User: The target is a DUF5615 domain-containing protein from Betaproteobacteria, possibly just one domain of it. The binder is a nanobody, numbered sequentially.

Target: MNLKFKLDENLPEAVRQSLTALGVDAHTVAEEHLAGAPDDKVLRACVAENRVLITLDLDFSDIRAYPPGSHPGIWVLRPARQTFAAIEALVQAGLRLATVERVPGQLWVIDEKRVRIRDGYA

Starting nanobody: QVQLVESGGGLVQVGGSLRLSCVVSGSLKDDDWIGWYRQAPGKRREMVADILGESNTNYAGSVKGRFTISRDNAKKTSYLQMNNVKPEDTGVYYCRLLSDGSYWGQGTQVTVSS

The two are predicted to dock like this:
Amino acid sequence: MNLKFKLDENLPEAVRQSLTALGVDAHTVAEEHLAGAPDDKVLRACVAENRVLITLDLDFSDIRAYPPGSHPGIWVLRPARQTFAAIEALVQAGLRLATVERVPGQLWVIDEKRVRIRDGYA
Amino acid sequence: QVQLVESGGGLVQVGGSLRLSCVVSGSLKDDDWIGWYRQAPGKRREMVADILGESNTNYAGSVKGRFTISRDNAKKTSYLQMNNVKPEDTGVYYCRLLSDGSYWGQGTQVTVSS
């Protein structure tokens, strides 16, 4: 897997470090001095760095604001309950699907039941 | 309902030290996650440090080597030891619990002065 990730500030640092331990290239907004930045600035950094955004913020699932195809990929995590274990599990589910599914340009909404994909190709 | 109360904030000189506390109402289990965040005026909250269990600690690069997160489950308390503080450490510090949900404290102000 050659995907690179950027984690929104609401994801635990422990999640980023678990990805790094697996050899996955993951940055956080704080680590790149983007803490406190508006949502569109965070996404522009993801585009510039070719990084998939991982977030808990449902606002990133608005396809009118963030059209599929305009970004390297967005994963919106929707755990039933926000526990560390649930967040970690959803990230791992995304990583497993990314081994067999195209990620760039797509919006993934990930919960315990499924990954729902919005594609930018019309 | 779980409540978190931070304390220990205040004025500290550049290069000085300060210890913040976060007391959790209800239970605090070994597999619960606790994080410390900070927020400067006009900015979004940023992660500072987190701890899973008693020994799995992680730090933002800007504080690594200067801050230490810990917890005492018997006292239902997390601590953030802030050493060698810098002006950029000024802000409101919040603790956050991921247990059976996400819970935030009210915050405690830290002001670093020269």

Where does it sit?

Reply: Against target helices carrying Glu13, Ala14, Gln17, Asp39 and Phe84, and loops spanning residues 9–12, 35–38 and 81–83. All structures and binding effects here are inferred by computation, not observed.

User: Is binding preserved, improved or reduced following Leu52Tyr/Asp100Ser?

Reply: Reduced, in the prediction. In CDR2, Tyr52 still meets target Phe84, but CDR3's Ser100 cannot keep aspartate's salt bridge to target Arg81. Framework Arg44 also loses its bridges to target Glu9 and Asp39. The start remains the current lead.

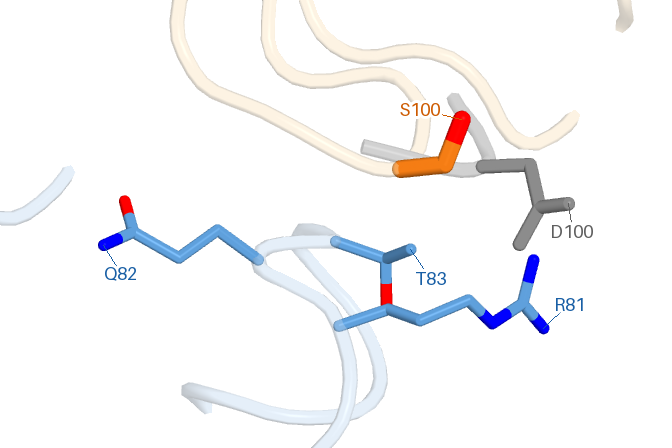
Asp100Ser beside target Arg81, Gln82 and Thr83, with the old side chain gray, the new orange and target residues blue. Throughout, dashed lines are the polar contacts of just the one model drawn; the text goes by what most predictions agree on, which may be fewer bonds.

User: Does Asp100Asn/Gly101Arg help or hurt?

Reply: It is predicted to hurt badly, leaving no reliable placement. The pair removes an acid and adds a positive charge near target Arg81, so repulsion is plausible.

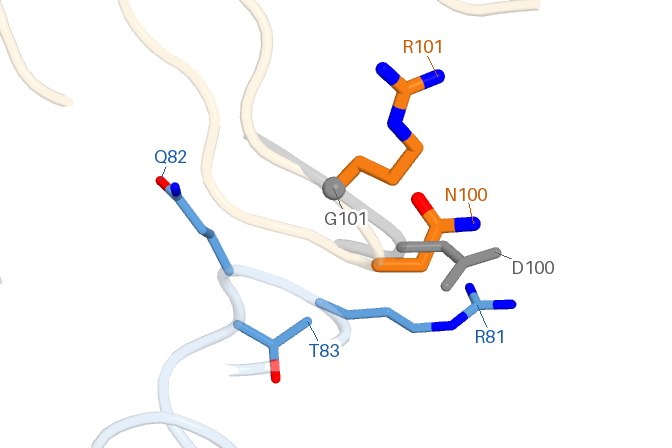
Asp100Asn/Gly101Arg near target Arg81, Gln82 and Thr83.

User: Would Tyr59Asn/Asp100Glu disrupt binding?

Reply: No, modelled binding looks undisturbed, and the lead stays. Binder position 59 only grazes target Glu13 either way. Glu100 keeps the charge but loses the bridge to target Arg81, suggesting that bridge is dispensable.

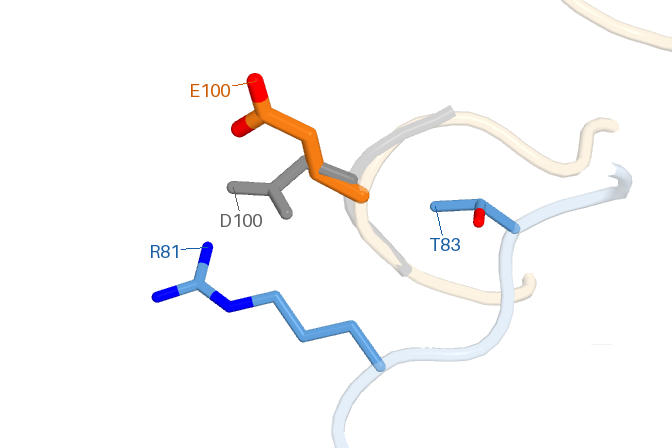
Asp100Glu near target Arg81 and Thr83.

User: How does Asn58Glu/Tyr59Asn compare with the current lead?

Reply: It probably underperforms by far, with no dependable binding mode. Binder Asn58 lies against target Glu13 and Gln17. Since Asn59 is tolerated in the previous step, the likelier problem is placing one glutamate beside another.

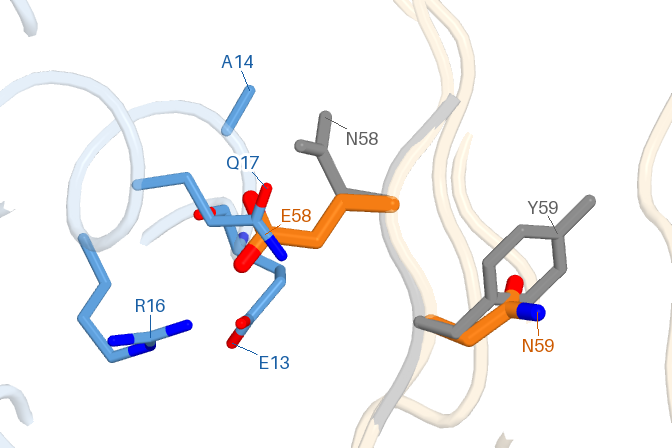
Asn58Glu/Tyr59Asn, overlaid on the earlier pose, near target Glu13 and Gln17.

User: Is binding lower or higher after Tyr59Ile/Asp100Ser?

Reply: Essentially the same in the model, so neither mutation is kept. Ile59 makes no lasting contact and Ser100 gives up the bridge to target Arg81, while binder Asn56 gains a hydrogen bond to target Gln17. Tolerance of Ser100 here points suspicion at Tyr52 in the first step.

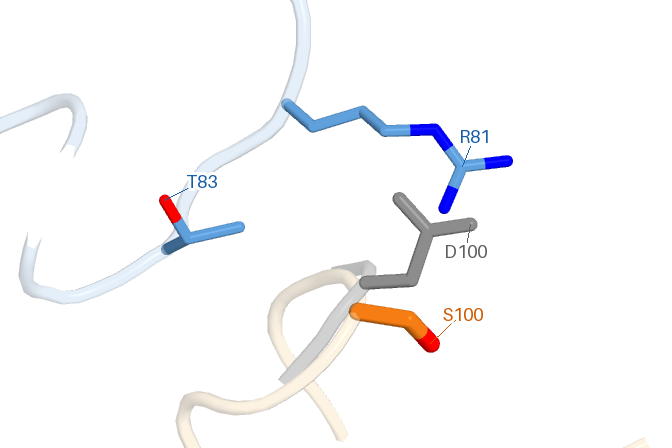
Asp100Ser near target Arg81 and Thr83.

User: Does Asn58Ala/Ser99Gly preserve, improve or reduce binding?

Reply: It improves predicted binding, and this becomes the current lead. Ala58 keeps touching target Glu13 but leaves Gln17, and CDR3 position 99 stays peripheral. Elsewhere, binder Tyr37 gains a hydrogen bond to target Glu9's backbone and binder Leu52 reaches target Ala14, though other contacts lapse. Glycine may let the loop settle, but neither mutation is isolated.

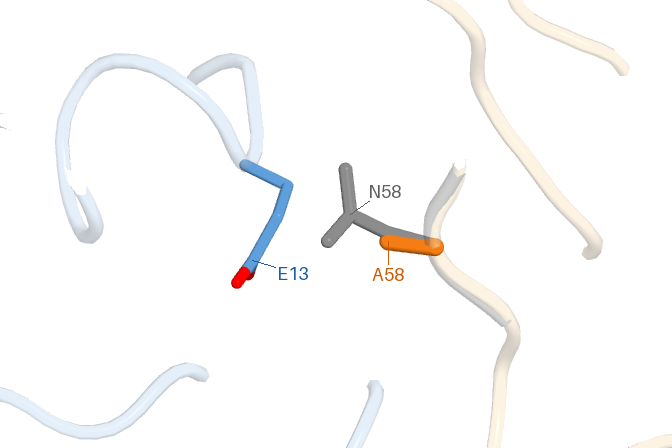
Asn58Ala beside target Glu13, with the old binder overlaid on the new pose.

User: Does Trp33Leu/Tyr59Asp help or hurt?

Reply: It hurts greatly in the prediction, and placement becomes uncertain. CDR1's Trp33 rests on target Pro12, a ring that suits a broad aromatic partner. Leucine may cover it poorly, though Asp59 also adds charge near an acidic surface.

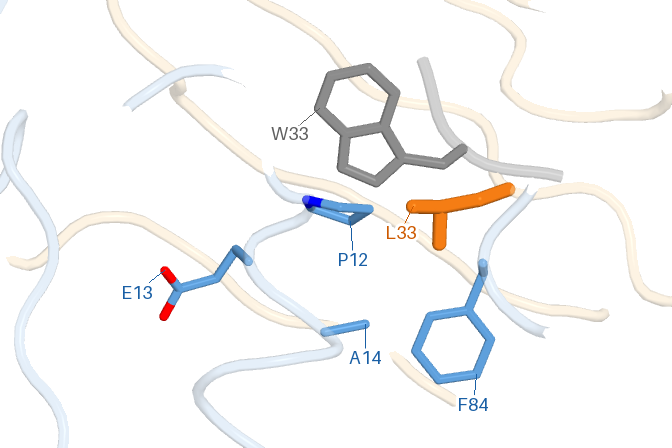
Trp33Leu near target Pro12, Glu13, Ala14 and Phe84.

User: Would Arg96His/Ser102Ala disrupt binding?

Reply: Yes, severely: the model finds no convincing fit. In CDR3, Arg96 hydrogen-bonds to target Gln82 and the backbone of target Asn10, which shorter histidine may not reach. Ser102 bonds to target Gln82 backbone to backbone, something alanine could in principle retain.

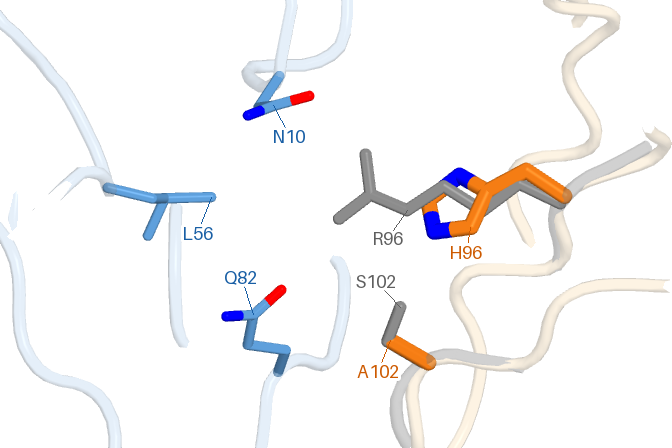
Arg96His/Ser102Ala, overlaid on the earlier pose, near target Asn10 and Gln82.

User: How does Leu28Phe/Leu52Tyr fare against the current lead?

Reply: It probably falls far short. CDR1 position 28 stays clear of the target, and Tyr52 touches target Ala14 and Phe84 just as leucine does. These contacts don't explain the drop.

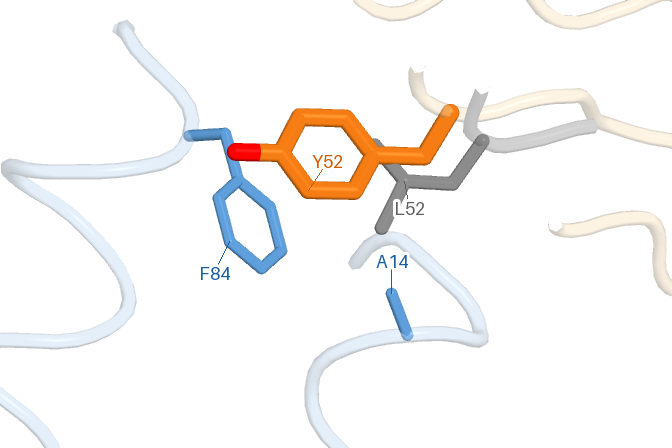
Leu52Tyr beside target Ala14 and Phe84.

User: Is binding lower or higher after Leu52Glu/Ser102Phe?

Reply: Much lower, by prediction, with no trustworthy pose. Glu52 brings charge to the nonpolar patch of target Ala14 and Phe84, while Phe102 may crowd the close approach to target Gln82.

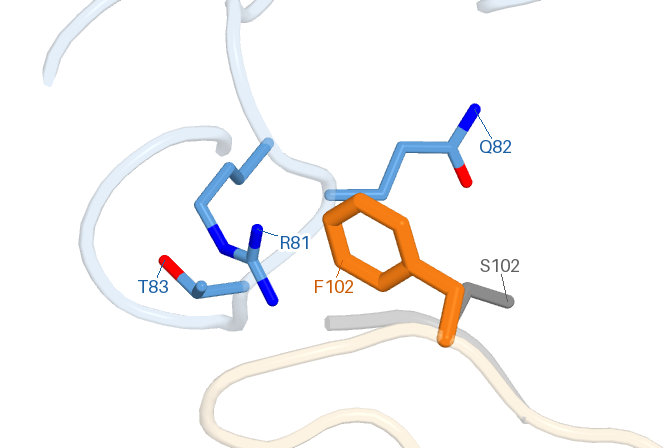
Ser102Phe, overlaid on the earlier pose, near target Arg81, Gln82 and Thr83.

User: Is binding preserved, improved or reduced with Leu52Tyr/Gly101Leu?

Reply: Sharply reduced in the model, which cannot place it securely. Tyr52 again replaces the leucine against target Ala14 and Phe84. Leu101 puts a greasy side chain where glycine skims polar target Gln82 and Thr83. Either could contribute.

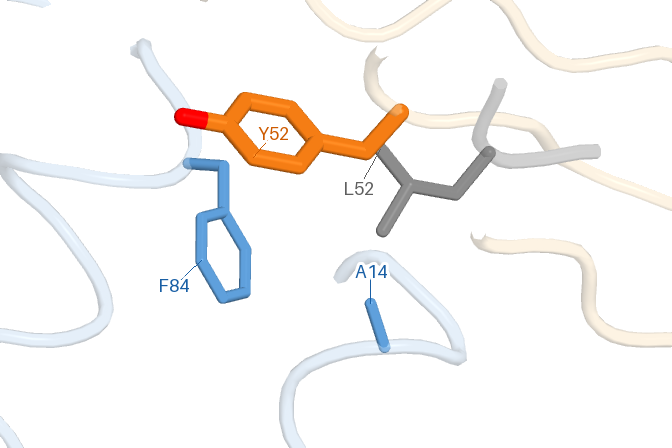
Leu52Tyr near target Ala14 and Phe84.

User: Does Ala58Asn/Gly101Asn help or hurt?

Reply: It is predicted to help, and becomes the current lead, retaining Gly99. The restored Asn58 touches target Glu13 and hydrogen-bonds to target Gln17. Asn101 lies against target Arg81 and bonds to target Gln82's backbone, although binder Asp100 loses a backbone bond to that arginine. Small neutral amides seem to suit both polar spots, but their shares cannot be separated.

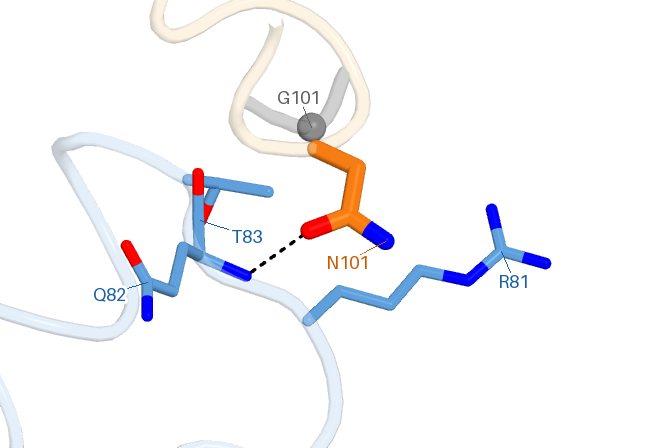
Gly101Asn beside target Arg81, Gln82 and Thr83.

User: Would Asn58Ile/Leu98His disrupt binding?

Reply: Yes, predicted binding is far weaker and the pose changes. Binder Ile58 leaves target Glu13 and Gln17 for Leu56, Arg78 and Pro79. CDR3's His98 meets target Leu58 instead of Pro12 and Gln82. Swapping polar and nonpolar character at both positions may spoil the original fit.

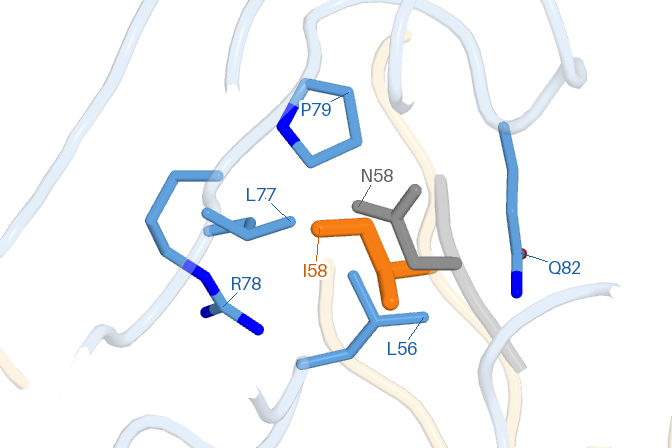
Asn58Ile near target Leu56, Arg78 and Pro79, with the old binder overlaid on the new pose.

User: How does Leu98Ile/Asp100Glu compare with the current lead?

Reply: It probably does far worse, lacking a credible pose. Binder Leu98 fits against target Pro12 and Gln82, while Asp100 now only brushes the target. Glu100 is tolerated in an earlier background, so isoleucine's branching near the backbone is the likelier cause.

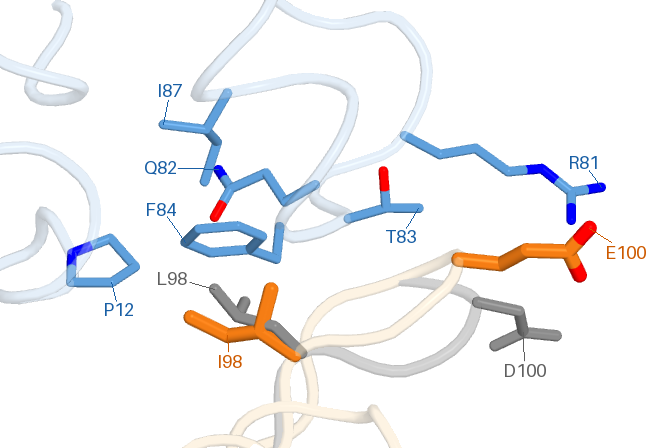
Leu98Ile/Asp100Glu, overlaid on the earlier pose, near target Pro12, Arg81 and Gln82.

User: Is binding lower or higher after Leu52Ile/Leu98Trp?

Reply: Far lower, as computed, with no settled placement. Both stay hydrophobic, but Ile52 reshapes the contact with target Ala14 and Phe84, and Trp98 may be too large beside target Pro12 and Gln82.

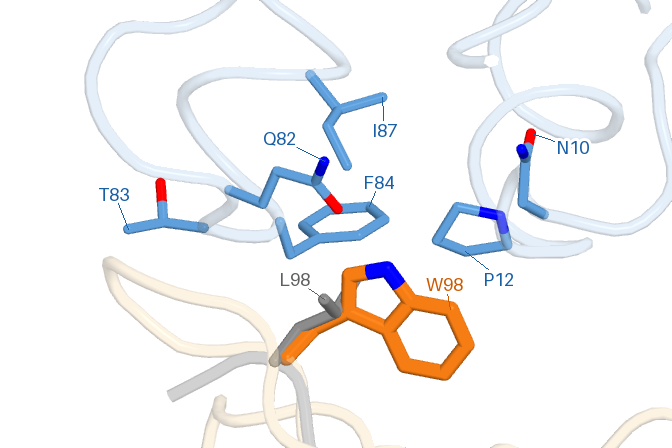
Leu98Trp, overlaid on the earlier pose, near target Pro12, Gln82 and Phe84.

User: Does Leu98Phe/Gly99Tyr preserve, improve or reduce binding?

Reply: It greatly reduces predicted binding, and the pose is unresolved. Adjacent rings may overcrowd the loop where leucine meets target Pro12 and Gln82 and glycine skirts target Thr83.

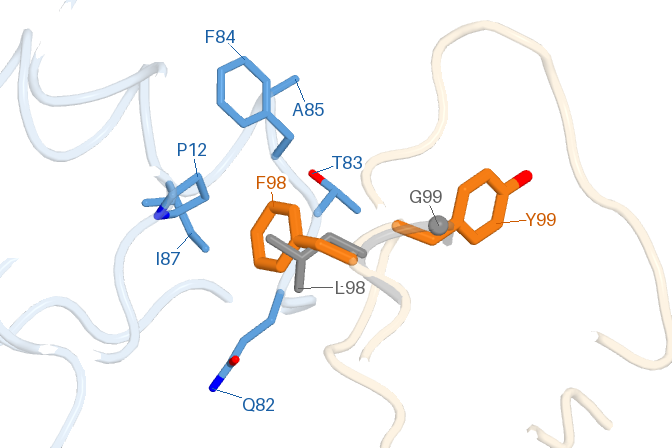
Leu98Phe/Gly99Tyr, overlaid on the earlier pose, near target Pro12, Gln82 and Thr83.

User: Does Trp33Asn/Leu98Val help or hurt?

Reply: It is expected to hurt heavily, with no clear docking. Binder Trp33 and Leu98 both cover target Pro12, and shrinking them plausibly strips away that nonpolar contact.

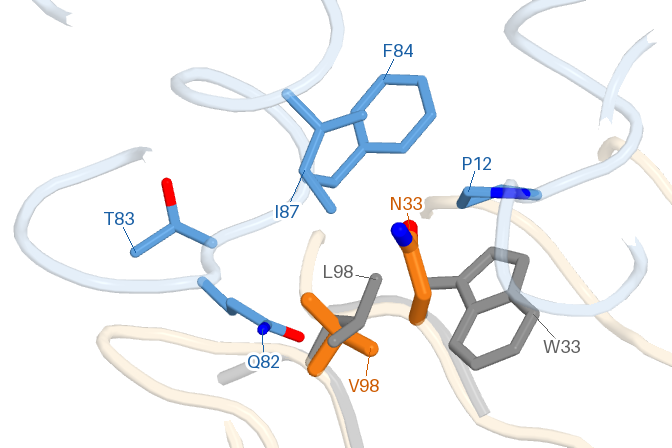
Trp33Asn/Leu98Val, overlaid on the earlier pose, near target Pro12, Gln82 and Phe84.

User: Would Arg96Ser/Asp100Leu disrupt binding?

Reply: Yes, strongly in the model, leaving placement doubtful. Serine is probably too short for arginine's bonds to target Asn10 and Gln82, and Leu100 adds a nonpolar group near charged target Arg81.

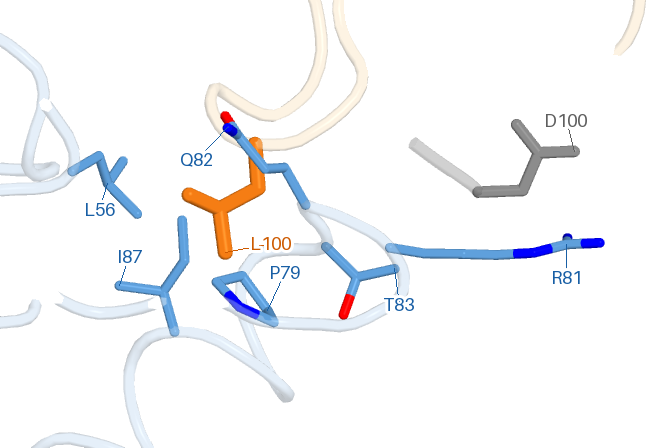
Asp100Leu, overlaid on the earlier pose, near target Arg81, Gln82 and Thr83.

User: How does Asn56Leu/Asn101Trp fare against the current lead?

Reply: It probably trails by a wide margin, without a reliable pose. In CDR2, leucine cannot make Asn56's hydrogen bond to target Gln17, and bulky Trp101 replaces the amide that bonds to target Gln82's backbone.

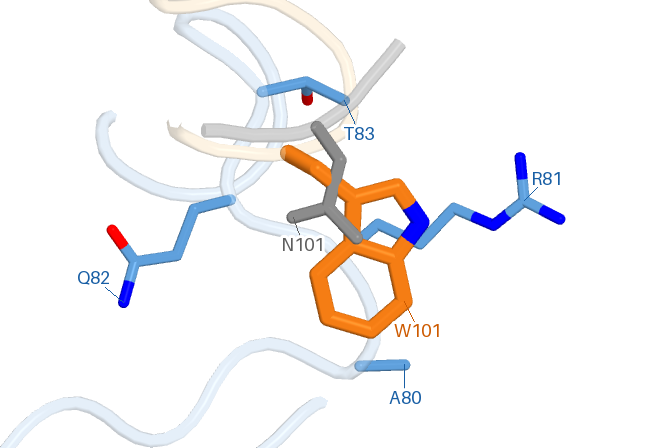
Asn101Trp, overlaid on the earlier pose, near target Arg81, Gln82 and Thr83.

User: Which design comes out best overall?

Reply: The one carrying Ser99Gly/Gly101Asn, with Asn58 restored. It is predicted to bind far better than the start, with moderate confidence in its interface.

Final nanobody: QVQLVESGGGLVQVGGSLRLSCVVSGSLKDDDWIGWYRQAPGKRREMVADILGESNTNYAGSVKGRFTISRDNAKKTSYLQMNNVKPEDTGVYYCRLLGDNSYWGQGTQVTVSS

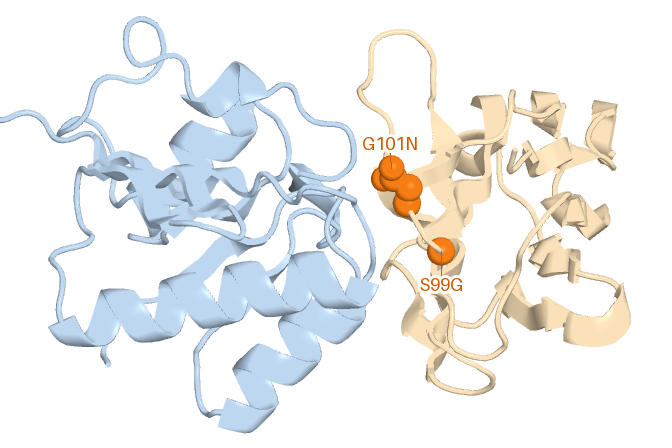
The final complex, with the target pale blue, the binder pale orange and side chains differing from the start as orange spheres.

User: What does this target want from a binder?

Reply: Mutations come in pairs, so individual preferences are inferences. The predictions favor nonpolar cover from binder Trp33 and Leu98 over target Pro12, and from binder Leu52 over target Ala14 and Phe84. Shape seems to matter, since even isoleucine at 52 or 98 appears only in much poorer variants.

Along the target's Arg81–Thr83 loop, they favor long, hydrogen-bonding Arg96, flexible Gly99, and small polar Asn101 and Ser102. Binder Asn56 and Asn58 supply neutral amides for target Gln17. Framework Arg44, never varied, pairs with target Asp39 and Asp57. Binder positions 59 and 100 tolerate some changes.

The predictions argue against an acid at binder position 58, tyrosine or charge at 52, shortening 33 or 96, and bulky side chains at 98, 99, 101 or 102.